A phenylalanine on a loop of arsenate reductase marked the site, which continued along a neighbouring helix to a patch bearing two glutamates. The binder was a 63-residue minibinder with three helices. All structures and binding changes described here came from computational prediction, and none was measured.

Target sequence: MKVLFLCTENSCRSQMAEAIAKHFHSDVFDAYSAGVRPKFVNPLAKKVLEEWGINASYLRSKSLKEFEDQTFDLVITLCDSAKEECPFFPGAKKMIHRGFPDPSKATGTEEEILNTFRKVRDEIKSFIDELADKYRPQSRS

Starting binder sequence: DEERKEEIREELDELNRFMDSDPELREYMEYKDGSAKMSPKFIIVLRAFQALDKEFDRVAAQQ

Computed backbone of the complex, before any changes:
Amino acid sequence: MKVLFLCTENSCRSQMAEAIAKHFHSDVFDAYSAGVRPKFVNPLAKKVLEEWGINASYLRSKSLKEFEDQTFDLVITLCDSAKEECPFFPGAKKMIHRGFPDPSKATGTEEEILNTFRKVRDEIKSFIDELADKYRPQSRS
Amino acid sequence: DEERKEEIREELDELNRFMDSDPELREYMEYKDGSAKMSPKFIIVLRAFQALDKEFDRVAAQQ
């Protein structure tokens, strides 16, 4: 199924969601991500994905405009700002919202900041696993 | 404005590619006293990202 993960900046949460869905659930999802106001991929988001062996070198911060003429089976907003600024995506068959903390706002020691990124990564993984179980074609044979 | 935002994005993209290709930056963690911490070189580059991120926000807020 074709899924779009949407955040405001497409820097952390939506990038992690795209990469996790592609790496662990390519049999279920054709995953993409975008931002309402794209910026850049946060380097700590890339590093915590790479800790799991995920290739993050292809990740780019992308505008929602790049997808405006496409249809998606599912569009998921990952932060309250994206939900507010994009309450409707014309090409979406279904939209849902699942907010996660913004790890780019983490403060503290280097280790505390890194652990915040890891925690958000882990929460997103759990969410995507749940989605994959819900939408996986049943394996009966 | 728009041109300056694109210049900042290009600088950030180059910095990301540098971090991916530089062996000392690929090994962004080092062990000290049995715990892993971000290496000093990675912290310097990360601060450059943070500075460019702030400049992008400043330019984007201008009208």
């Amino acid at each position: 199924m074709k899924v779009l993960f949407l955040c405001t900046e497409n820097s952390c949460r939506s990038q992690m969601a795209e990469a996790i869905a592609k790496h662990f659930h390519s049999d279920v999802f054709d995953a993409y991500s975008a931002g309402v106001r794209p910026k850049f991929v946060n380097p700590l988001a890339k590093k915590v994905l790479e800790e799991w062996g995920i290739n993050a070198s292809y990740l780019r911060s992308k505008s929602l405009k790049e997808f405006e003429d496409q249809t998606f089976d599912l569009v998921i907003t990952l932060c309250d700002s994206a939900k507010e600024e994009c309450p409707f995506f014309p090409g979406a068959k279904k939209m849902i919202h699942r907010g996660f903390p913004d790890p780019s706002k983490a403060t503290g020691t280097e280790e505390e900041i890194l652990n915040t990124f890891r925690k958000v990564r882990d929460e997103i993984k759990s969410f995507i696993d749940e989605l994959a179980d819900k939408y996986r074609p049943q394996s009966r044979s | 404005d728009e041109e300056r935002k694109e210049e900042i994005r290009e600088e950030l993209d180059e910095l990301n590619r540098f971090m991916d290709s530089d062996p000392e930056l690929r090994e962004y963690m080092e062990y000290k006293d049995g715990s892993a911490k971000m290496s000093p070189k990675f912290i310097i580059v990360l601060r450059a990202f943070q500075a460019l991120d702030k400049e992008f926000d400043r330019v984007a807020a201008q009208q």

In the starting model, binder helices 1 and 3 met that phenylalanine, Phe40, while helix 2 lay against target Lys47, Glu51 and Leu114. Every mutation was in the binder, and each mutant was compared with the parent, the best design up to that point.

The p.Asn16Tyr/p.Tyr31Ser mutant was predicted to bind far more tightly than the parent and took its place. In helix 1, Tyr16 kept the asparagine's hydrogen bond to the backbone of target Val41 and added packing against target Lys46. Binder loop position 31 went from no steady contact to grazing target Lys47 and Glu51. The added ring plausibly helped, but the two mutations were not tested separately.

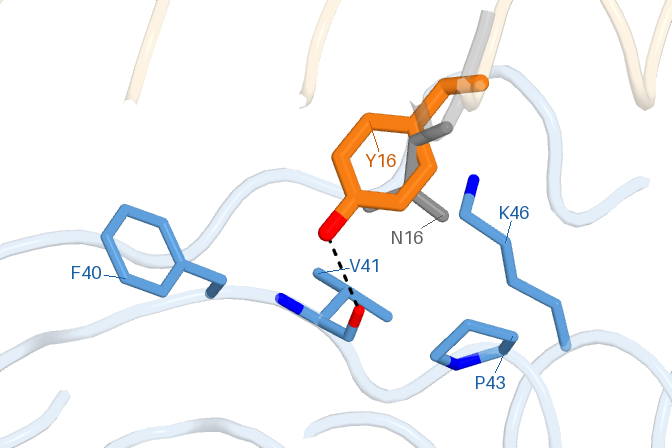
Mutation p.Asn16Tyr, with the old side chain in gray, the new one in orange and target Phe40, Val41, Pro43 and Lys46 in blue. Throughout, dashed lines are the polar contacts of just the one model drawn; the description keeps to bonds found in a majority of the models.

In the model, p.Leu12Ala strengthened binding to the target, and it was carried forward. Alanine at this helix 1 position still packed against target Phe40, as leucine had, and binder Ile8 now reached the ring too. The smaller side chain may have let the helix settle more closely around the phenylalanine.

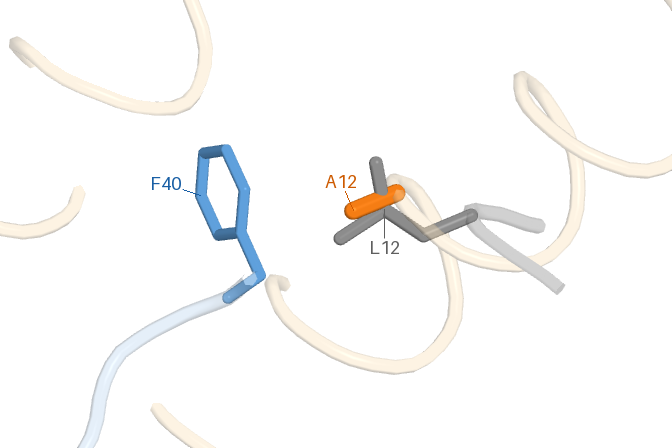
Mutation p.Leu12Ala beside target Phe40.

The predicted interaction suffered with p.Tyr16Gln. Glutamine packed against target Lys46 and hydrogen-bonded to it, but gave up the tyrosine's bond to the target Val41 backbone and its contact with target Pro43. A polar link to the lysine apparently could not replace a side chain that spanned all three residues.

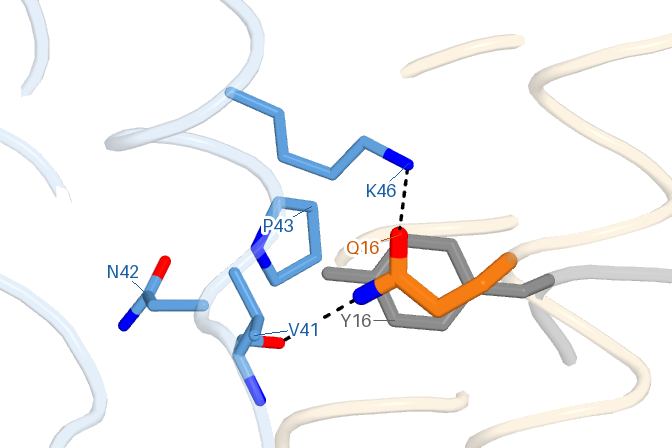
Mutation p.Tyr16Gln with target Val41, Asn42, Pro43 and Lys46.

The pair p.Met29Trp/p.Arg47Asn seemed to diminish predicted affinity greatly. In helix 2, tryptophan retained the methionine's contacts with target Pro43 and Lys47 and added Lys46. In helix 3, asparagine lost the arginine's salt bridge to target Glu110 and made no steady contact. The missing charge, the extra bulk or both could have been responsible.

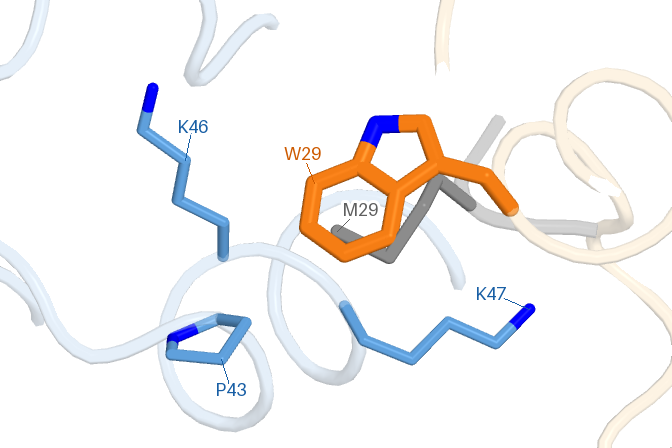
Mutation p.Met29Trp with target Pro43, Lys46 and Lys47.

Computed binding after p.Arg17Lys/p.Met38Leu was much weaker. Binder position 17 had no steady target contact with either side chain. In the binder loop, Leu38 still lay against target Glu110, Glu111 and Leu114, but the backbone hydrogen bond to Glu111 disappeared. Branched leucine may have seated the loop differently from flexible methionine, although its effect was not isolated.

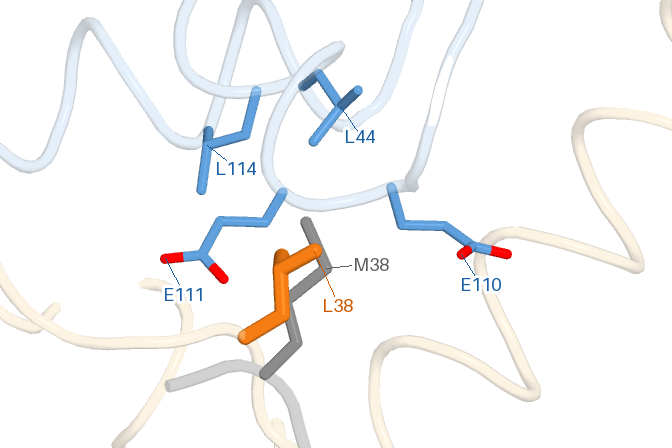
Mutation p.Met38Leu among target Leu44, Glu110, Glu111 and Leu114.

The p.Tyr16Glu/p.Ile43Arg mutant was expected to bind more loosely than the parent. Binder Glu16 formed a salt bridge with target Lys46, and Arg43 in binder helix 3 added bridges to target Glu110 and Glu111, where isoleucine had only packed against Glu110. The new charge pairs perhaps failed to repay the loss of the tyrosine's contacts with target Val41 and Pro43.

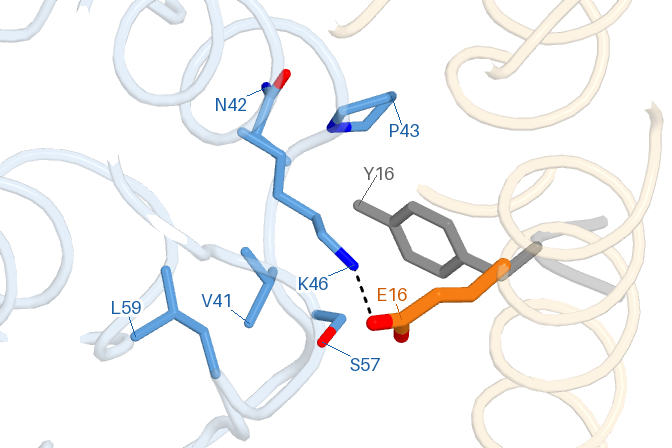
Mutation p.Tyr16Glu with target residues including Val41, Pro43 and Lys46.

The mutation p.Phe49Asn left modelled binding about as it was, and the parent was retained. This helix 3 position lost target Phe40 but still touched target Pro43. Meanwhile, binder Tyr16 moved its hydrogen bond to the backbone of target Ala56, and binder Met19 gained packing against target Pro43 and Lys46, a rearrangement that may have compensated.

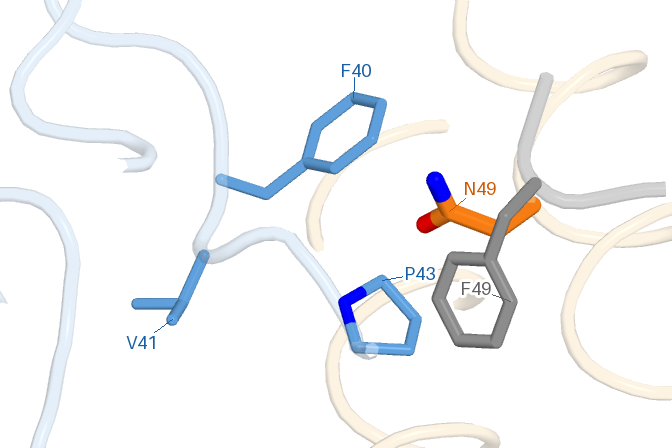
Mutation p.Phe49Asn with target Phe40, Val41 and Pro43.

The computed interaction between the target and the p.Met29Lys mutant suffered. Methionine had rested against target Pro43 and Lys47, whereas lysine only brushed target Lys47 and Glu50. A surface formed by a proline ring and a lysine's hydrocarbon stem probably suited a nonpolar partner better than another positive charge.

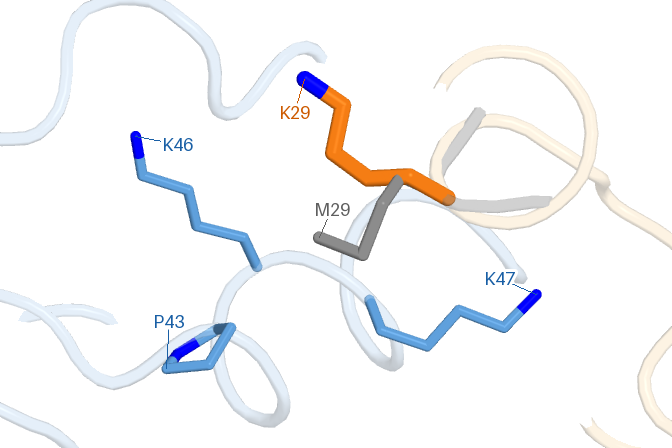
Mutation p.Met29Lys with target Pro43, Lys46 and Lys47.

The mutation p.Lys5Phe appeared to enhance affinity in the prediction, and this mutant became the parent. Lysine had made no steady contact from the start of helix 1, but phenylalanine packed against target Arg37, and binder Phe56 gained contacts with target Arg37 and Pro38. Aromatic rings often lie well against arginine, which may explain the benefit.

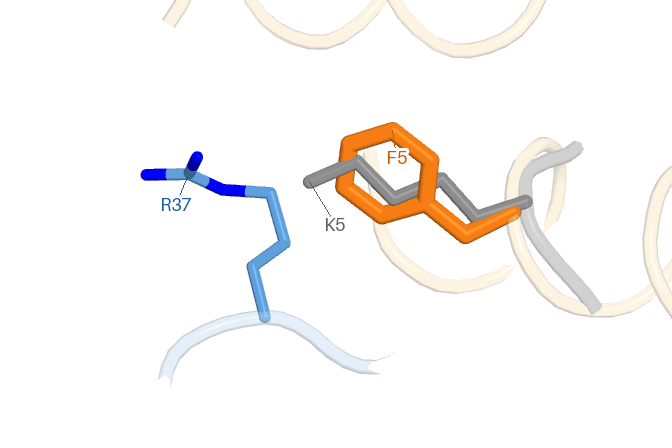
Mutation p.Lys5Phe beside target Arg37.

Predicted binding after p.Asp53Ala was about the same, and the mutation was not kept. The helix 3 aspartate had formed a salt bridge with target Lys39 while sitting near the like charge of target Glu9. Alanine only grazed target Lys39 and Phe40. Removing an attraction and a repulsion together may have left little net change.

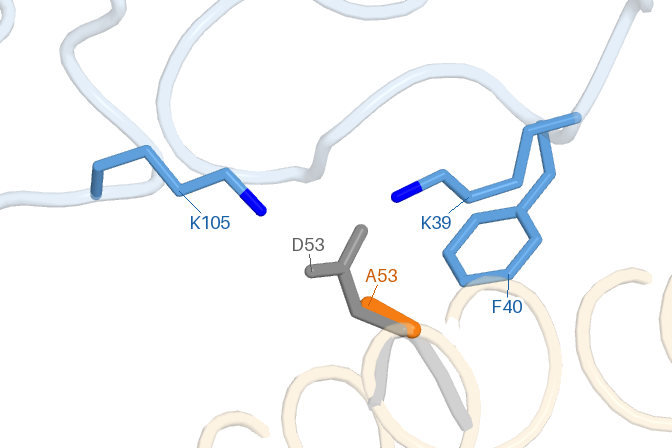
Mutation p.Asp53Ala with target Lys39, Phe40 and Lys105.

The p.Asp57Glu mutant was predicted to be on par with the parent, which stayed. The longer acid in helix 3 kept the salt bridge to target Lys105, lost the one to target Lys39 and no longer sat close to target Glu9. Here too, a loss and a relief may have balanced.

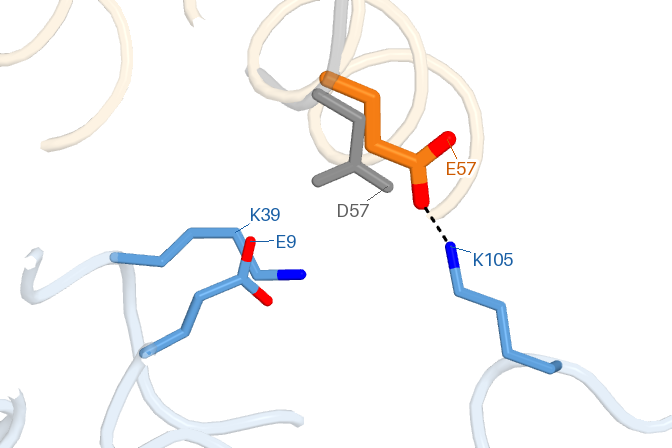
Mutation p.Asp57Glu with target Glu9, Lys39 and Lys105.

Together, p.Ser31Asp/p.Lys37His weakened modelled binding to the target. Both loop positions made only glancing contacts before and after, the first with target Lys47, Glu50 and Glu51 and the second with target Glu111. Those contacts explained little, though adding an acid or removing a positive charge near glutamates could have been unfavorable.

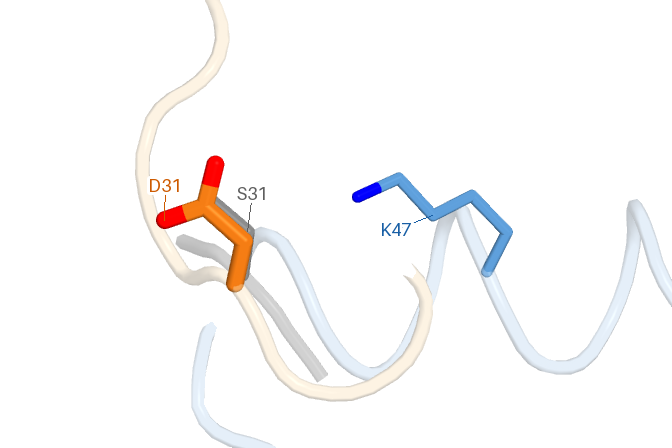
Mutation p.Ser31Asp beside target Lys47.

The predicted interaction was essentially unaffected by p.Leu52Met, which was not carried forward. Methionine packed against target Phe40 from helix 3, just as leucine had, suggesting that either medium-sized nonpolar side chain could cover this part of the ring.

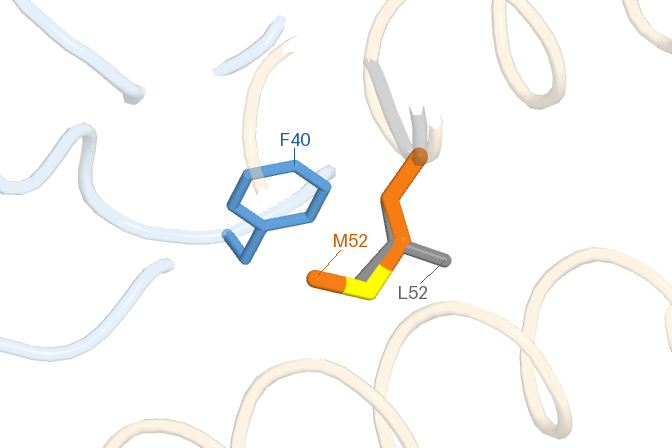
Mutation p.Leu52Met beside target Phe40.

The mutation p.Lys32Trp seemed to diminish computed affinity sharply. Lysine had packed against target Glu51 and Gly53, and tryptophan kept only Glu51. The backbone hydrogen bond to target Arg118 shifted from binder Gly34 to Ser35, and that between binder Met38 and target Glu111 was lost. The bulky ring probably disturbed the loop, besides removing a positive charge near an acid.

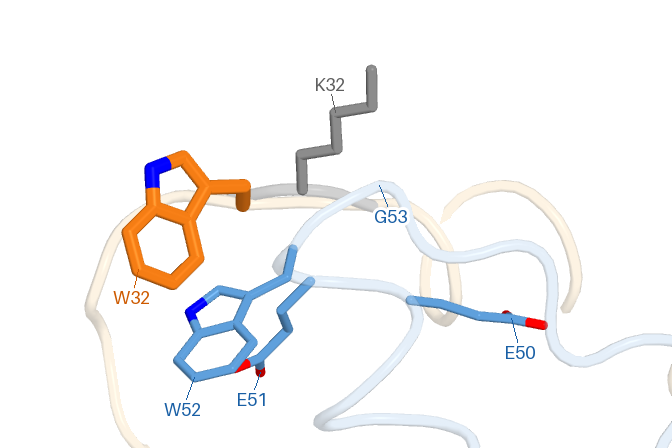
Mutation p.Lys32Trp with target Glu50, Glu51, Trp52 and Gly53.

Binding after p.Phe56Glu was predicted to be weaker. The helix 3 phenylalanine had covered target Arg37, Pro38 and Lys39. Glutamate kept only Lys39, with which it formed a salt bridge, and brought a like charge near target Glu9. Binder Phe5 also lost target Arg37, and binder Arg9 lost its hydrogen bond to the target Pro38 backbone, so the ring may have supported its neighbours.

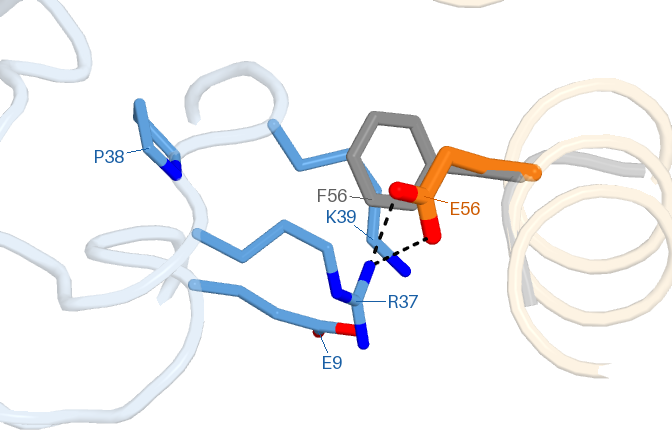
Mutation p.Phe56Glu with target Glu9, Arg37, Pro38 and Lys39.

The p.Met19Gln mutant was modelled as a looser binder than the parent. Either side chain only skimmed target Pro43 from helix 1, so direct contacts did not explain the result. The effect may have been indirect, as binder Met29, Met38 and Leu46 lost packing against target Pro43, Glu111 and Glu110, respectively.

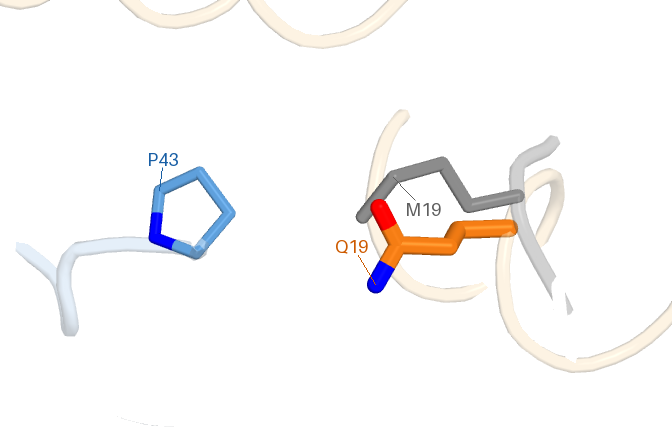
Mutation p.Met19Gln beside target Pro43.

The mutation p.Ala60Glu left predicted binding much as it was and was not adopted. Alanine, late in helix 3, had scarcely reached target Arg37. Glutamate packed against that arginine and formed a salt bridge with it, but also approached target Glu9, whose repulsion may have offset the gain.

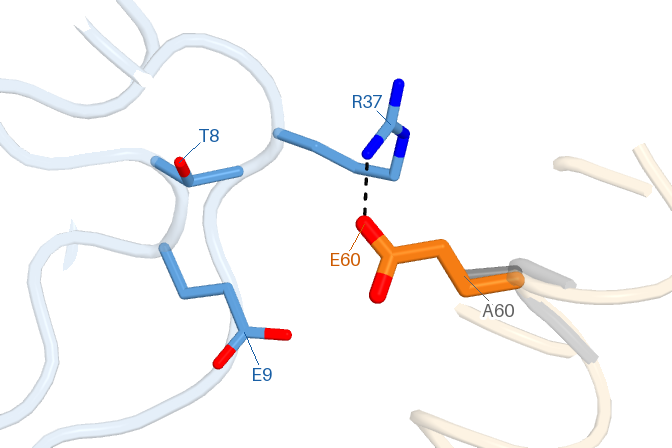
Mutation p.Ala60Glu with target Thr8, Glu9 and Arg37.

The modelled interaction suffered badly with p.Tyr16Val/p.Ile43Lys. Valine merely brushed target Lys46, giving up the tyrosine's hydrogen bond and its packing against target Val41 and Pro43. Binder Lys43 kept the isoleucine's contact with target Glu110 and added a salt bridge. Losing the tyrosine was the likelier cause, given the earlier glutamine mutant, but the lysine could have contributed.

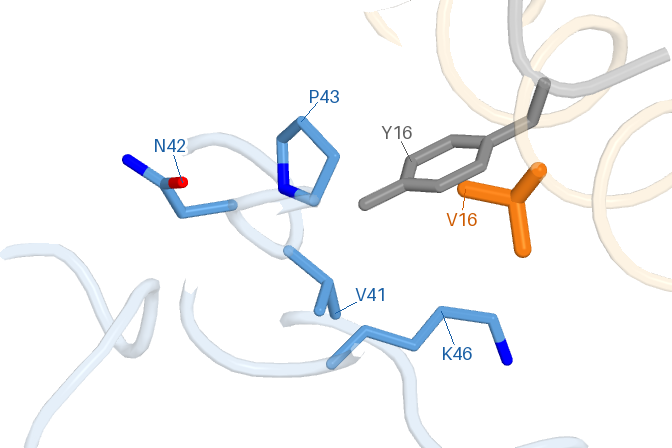
Mutation p.Tyr16Val with target Val41, Asn42, Pro43 and Lys46.

The best design overall carried p.Lys5Phe/p.Leu12Ala/p.Asn16Tyr/p.Tyr31Ser. It was predicted to bind far better than the starting binder, and its interface was modelled with confidence.

Final binder sequence: DEERFEEIREEADELYRFMDSDPELREYMESKDGSAKMSPKFIIVLRAFQALDKEFDRVAAQQ

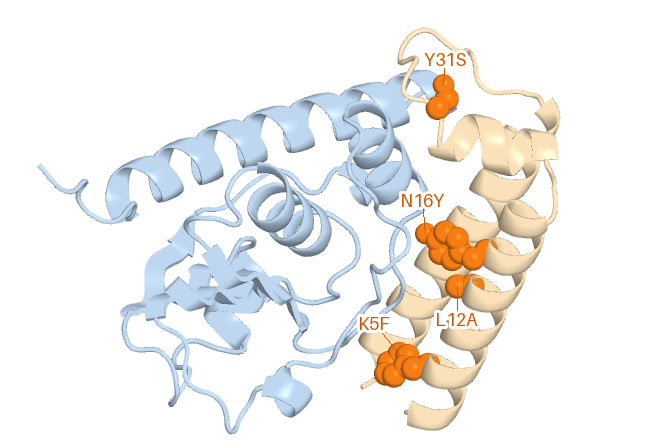
The final complex, with the target in pale blue, the binder in pale orange and side chains that differ from the start as orange spheres.

Along the target stretch from Arg37 to Lys47, the predictions favored aromatic and nonpolar packing. They preferred phenylalanines at binder positions 5 and 56 around target Arg37, a small alanine at binder position 12 against target Phe40, and a tyrosine at binder position 16 reaching the target Val41 backbone, Pro43 and Lys46. Methionine did better than lysine at binder position 29 and glutamine at 19. In the binder loop, lysine at 32 was strongly preferred to tryptophan beside target Glu51. Binder Met38 and Arg47 looked worth keeping at the target's Glu110 and Glu111 patch, though that evidence came only from double mutants.

Binder positions 49, 52, 53, 57 and 60 each tolerated the one replacement tried. The predictions argued against trading the aromatic rings at binder positions 16 and 56 for salt bridges, and they gave no reward for adding acids near target Glu9.